Side-chain swaps in a minibinder against CheW

The target was the chemotaxis protein CheW from Thermodesulfobacteriota.

Target sequence: MSSADIMAMHQYLTFTLGDELFALDIGWVKEILDNTNITRIPRMPDFIRGVINVREKAIPVIDLRLKFGMSGTVFTTNTCIIIAEVRTEGDFILIGLLADSVQEVLELEQDRIDPPPRMGSAVDTRFLIGLGKLNERFVLILDIGRVFSNEELSTARNAGGMATENMETVVSASACP

Starting binder sequence: PLPGESPGERAFRRYLLYLDIKIYKINISIYTYHAPRAGGEEAARLRRDRAQDRRNIVANRAAL

All structures and binding outcomes described here were predicted by computation, and none was measured.

In the K22R variant, predicted binding was about as strong as in the starting design. Binder K22, in the first helix, hydrogen-bonded to the backbone of target V102. Arginine, also long and positively charged, made the same bond. The starting design remained the parent sequence.

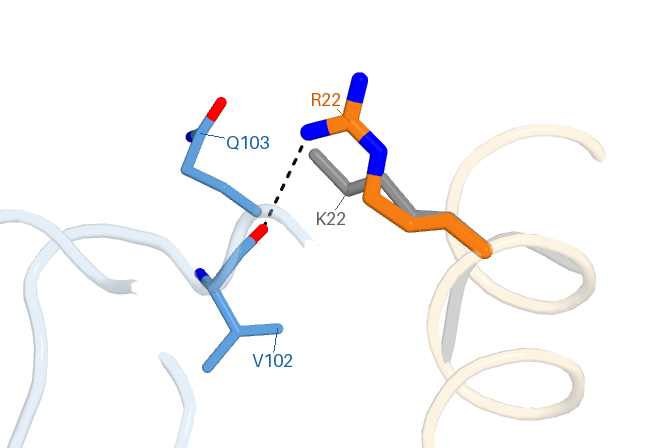
Binder swap K22R, with the old side chain in gray, the new one in orange, and target V102 and Q103 in blue. These views use one predicted model apiece and draw its polar contacts as dashes; the description keeps to bonds found in a majority of the models.

For L19V+N27D, the computed verdict was far worse. In the first helix, binder L19 had rested against target T77, while binder N27 touched target I32 and hydrogen-bonded to its backbone. The variant could not be placed reliably. Valine has less reach than leucine and aspartate lacks asparagine's hydrogen-bond donor, so either swap could have been responsible.

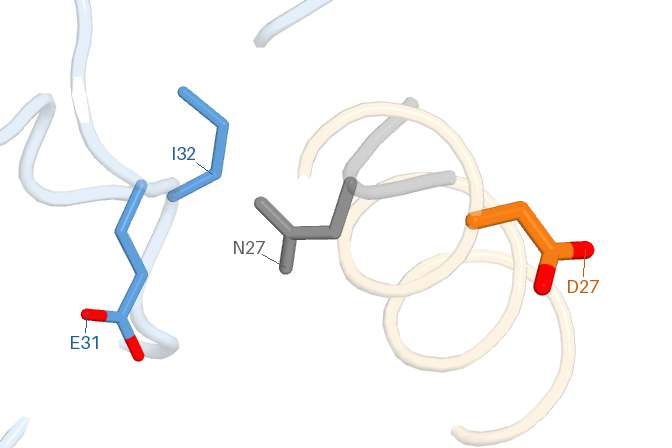
Binder swap N27D, overlaid on the parent pose beside target E31 and I32.

The I30F+D49N change sharply decreased predicted affinity. Binder I30 had nestled among target I26, V29, K30, E31 and I32, and binder D49, in the second helix, had formed a salt bridge with target R55. No dependable pose emerged. The ring may have crowded the site, or the lost charge may have mattered.

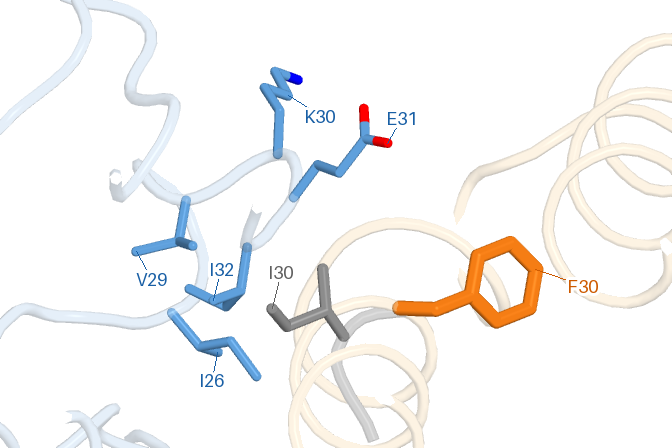
Binder swap I30F, overlaid on the parent pose among target I26, V29, K30, E31 and I32.

Adding L19F+R45F was expected to make binding much weaker. Binder L19 had touched target T77, and binder R45, in the second helix, had sat near the like charge of target R55. Removing that repulsion might seem helpful, but the variant had no trustworthy pose. One or both rings may have fitted poorly.

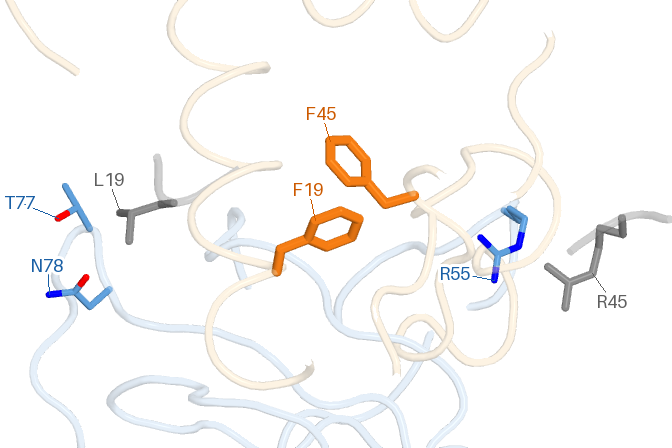
Binder swaps L19F+R45F, overlaid on the parent pose near target R55, T77 and N78.

The I30D variant's modelled engagement with the target faded badly, leaving its placement uncertain. This lone swap put a short, charged side chain where isoleucine had met target I26, V29 and I32. Burying a carboxylate among those nonpolar groups, close to target E31, was probably costly.

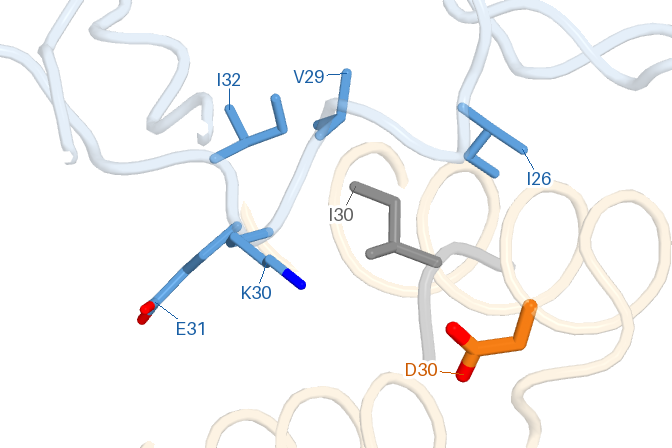
Binder swap I30D, overlaid on the parent pose among target I26, V29, K30, E31 and I32.

In the K22F+R45D variant, predicted binding was far weaker than in the parent sequence. Phenylalanine could not supply lysine's side-chain hydrogen bond to the target V102 backbone, although aspartate might have attracted target R55. Without a reliable pose, the two effects could not be untangled.

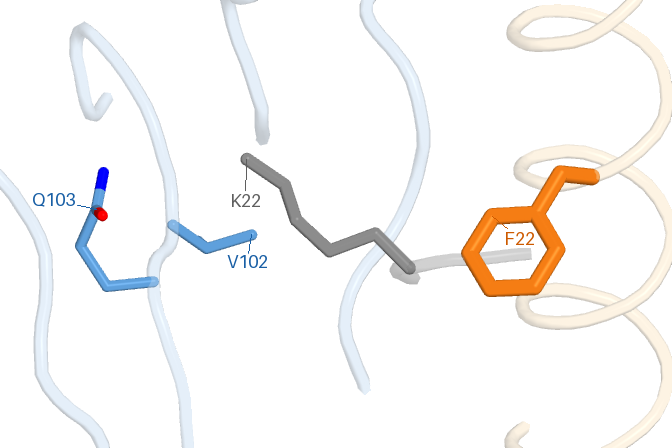
Binder swap K22F, overlaid on the parent pose beside target V102 and Q103.

For L16Q+R45M, the prediction was little changed. Binder L16, in the first helix, had touched target T77, whereas glutamine found no lasting partner. Methionine packed against target R55 without arginine's repelling charge. Both swaps may have been neutral, or a gain may have offset a loss. Neither was kept.

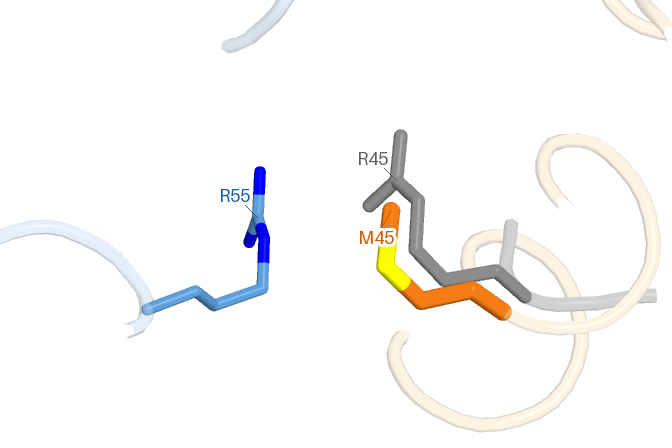
Binder swap R45M beside target R55.

The I23V+I26N change greatly lowered predicted affinity. In the first helix, binder I23 had contacted target I32 and C80, and binder I26 had lain against target V102 and E104. The variant had no convincing placement. Both swaps reduced nonpolar surface, which plausibly undermined packing in the middle of the interface.

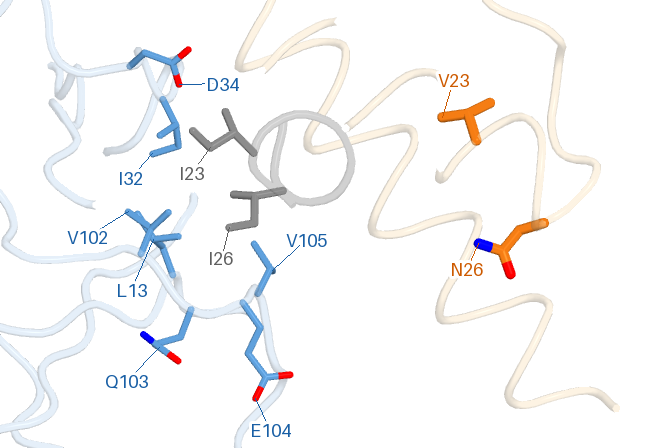
Binder swaps I23V+I26N, overlaid on the parent pose with target L13, I32, D34, V102, Q103, E104 and V105.

Adding I30L was expected to make binding tighter. Leucine kept isoleucine's contacts with target I26, V29 and E31, though not those with K30 and I32, so the contacts alone did not explain the gain. Leucine branches farther from the backbone and generally suits helices better, which may have improved the fit. This variant became the parent sequence.

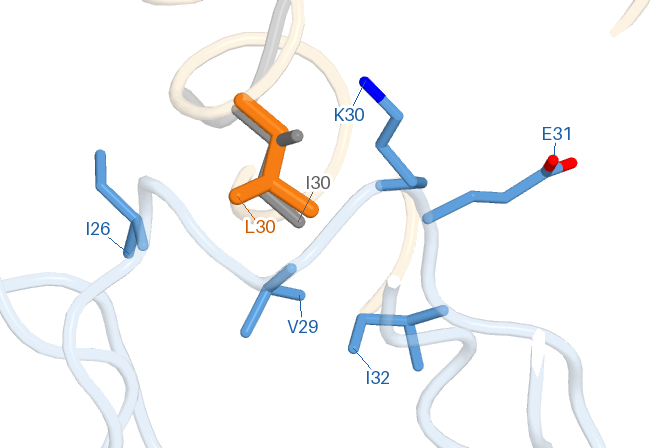
Binder swap I30L among target I26, V29, K30, E31 and I32.

The L16I+L30M variant's predicted engagement fell steeply. Binder L16 had touched target T77, and binder L30 had met target I26, V29 and E31, but neither replacement held a steady contact. The pose shifted, separating binder I26 and N27 from target I32, and binder R45 from its packing on target R55. Both swaps were nonpolar, suggesting that shape mattered too.

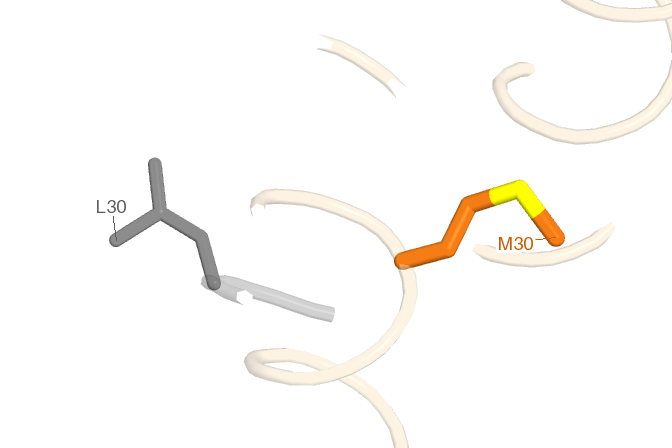
Binder swap L30M, with the parent binder overlaid on the variant's pose and no target residue near enough to draw.

In the Y15K+L30I variant, computed binding was much weaker than in the parent sequence, and no reliable pose was found. The swaps removed the first-helix tyrosine that hydrogen-bonded to target N78 and undid the leucine gain. Since the starting design had docked with I30, losing binder Y15 probably contributed.

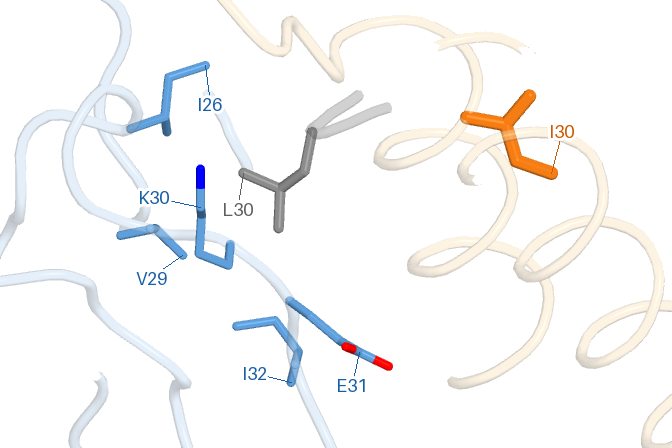
Binder swap L30I, overlaid on the parent pose among target I26, V29, K30, E31 and I32.

For S29K+R54K, the computed verdict was better. Binder S29, in the first helix, had touched target V105, and lysine kept that contact while adding a hydrogen bond to its backbone. Binder position 54, in the second helix, had no lasting target contact before or after. Elsewhere, binder N27 and Y31 gained packing against target E31, with Y31 also hydrogen-bonding to it. Binder I26 lost its contact with target I32, and binder D49 its salt bridge to target R55. The new hydrogen bonds could explain the gain, though neither swap was tested alone. Both were carried into the parent sequence.

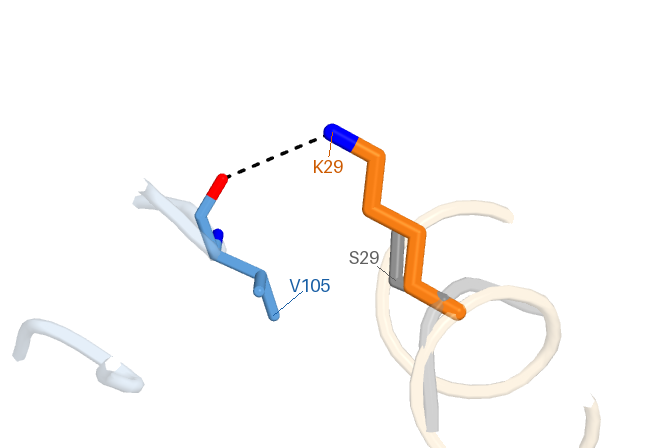
Binder swap S29K beside target V105.

The Y31F+R45W change strongly decreased predicted affinity. Phenylalanine, lacking tyrosine's hydroxyl, lost both the hydrogen bond and the packing with target E31, and binder N27 also parted from that residue. Tryptophan spread over target V54, R55, K57, I59 and L94, with a backbone hydrogen bond to R55. Target K30 gained packing from binder L30, a hydrogen bond from binder H34 and a salt bridge from binder E42. The losses at target E31 may have outweighed all this, or the bulky ring may have strained the fit.

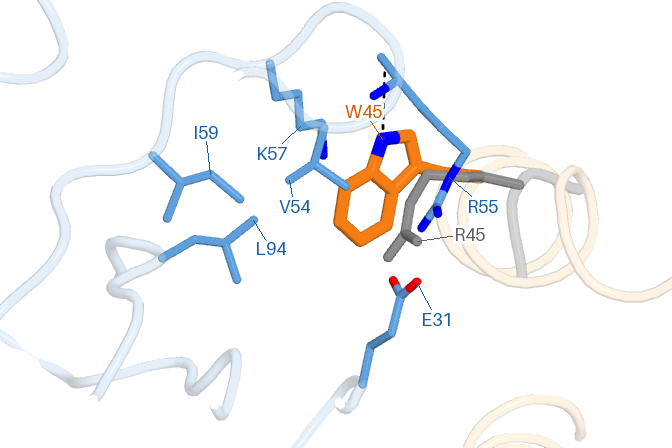
Binder swap R45W, with the parent binder overlaid on the variant's pose, near target E31, V54, R55, K57, I59 and L94.

Adding L30N was expected to make binding far weaker. In the current parent sequence, binder L30 contacted target I26, V29, E31 and I32, whereas asparagine reached only I26. The hydrogen bond from binder Y31 to target E31 also vanished. As with aspartate earlier, a polar group seemed ill suited to this largely nonpolar patch.

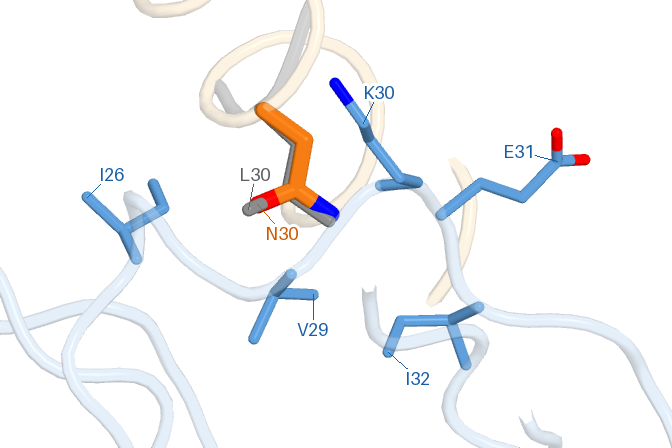
Binder swap L30N among target I26, V29, K30, E31 and I32.

With K22R, now made in the updated parent sequence, modelled engagement remained about steady. Arginine preserved the hydrogen bond to the target V102 backbone and added packing against target Q103, while binder I26 regained target I32. These extra contacts brought no clear benefit, and the swap was not kept.

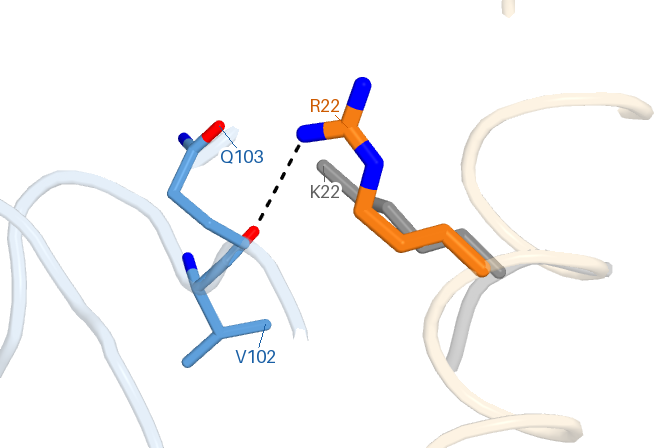
Binder swap K22R beside target V102 and Q103.

In the I23N variant, predicted binding was about as strong as in the parent sequence. Asparagine still touched target I32, gave up target C80 and hydrogen-bonded to target D34. Target I32 also gained contact with binder I26 but lost packing from binder N27 and L30. The new polar bond may have compensated for the lost packing. The parent sequence stayed as it was.

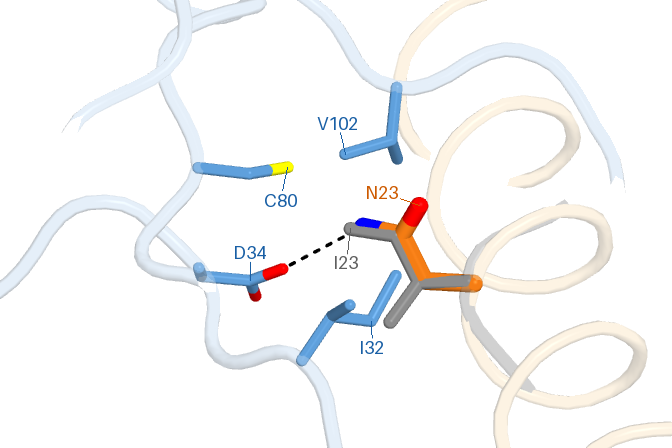
Binder swap I23N near target I32, D34, C80 and V102.

For R45Y, the computed verdict was far worse. Binder R45 had packed against target R55 despite their shared charge, and with tyrosine the binder could not be placed reliably. This single swap suggested that an aromatic ring fitted poorly here, consistent with the paired variants carrying phenylalanine or tryptophan.

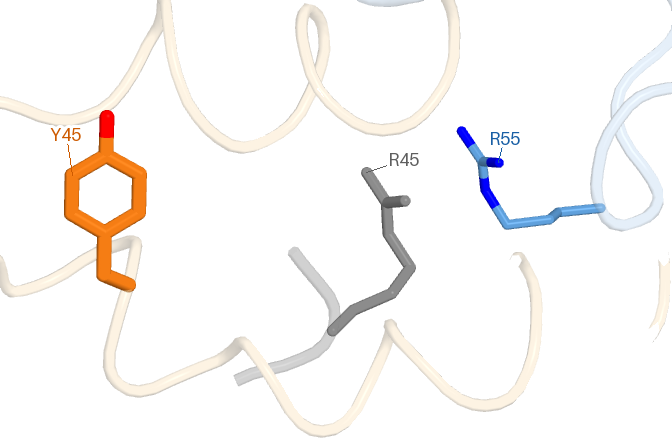
Binder swap R45Y, overlaid on the parent pose beside target R55.

The best design overall carried I30L+S29K+R54K. It was predicted to bind far better than the starting design, and its interface was modelled with confidence.

Final binder sequence: PLPGESPGERAFRRYLLYLDIKIYKINIKLYTYHAPRAGGEEAARLRRDRAQDKRNIVANRAAL

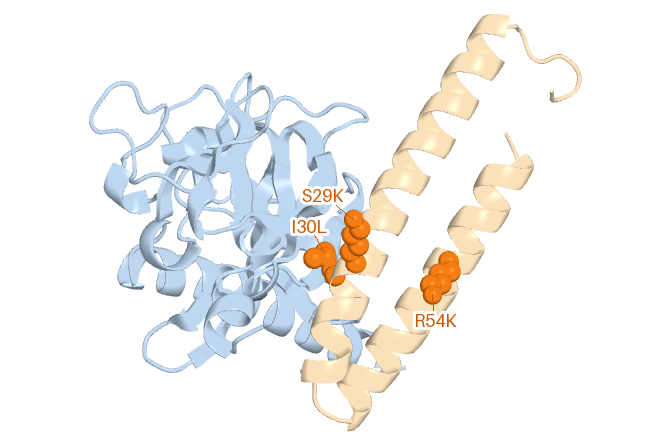
The final complex, with the target in pale blue, the binder in pale orange and the side chains of I30L+S29K+R54K as orange spheres.

The predictions favored a binder whose first helix combined nonpolar packing with hydrogen bonds to the target's backbone. The clearest preference was for leucine at binder position 30, against target I26, V29, E31 and I32. Isoleucine served less well, aspartate and asparagine were strongly disfavored, and phenylalanine and methionine fared badly in paired swaps. Binder I26 and L19 added packing around target V102 and T77, respectively, and appeared worth keeping, though they were changed only in pairs.

Around that core, the favored design used binder K22, N27, K29 and H34 to hydrogen-bond to the target's backbone, and binder Y15 and Y31 to reach target N78 and E31. Arginine was an acceptable substitute at binder position 22, as was asparagine at 23, and glutamine at 16 was tolerated alongside methionine at 45. At binder position 45, facing target R55, the predictions favored a long, flexible side chain such as arginine or methionine and argued against aromatic rings, even one that added contacts.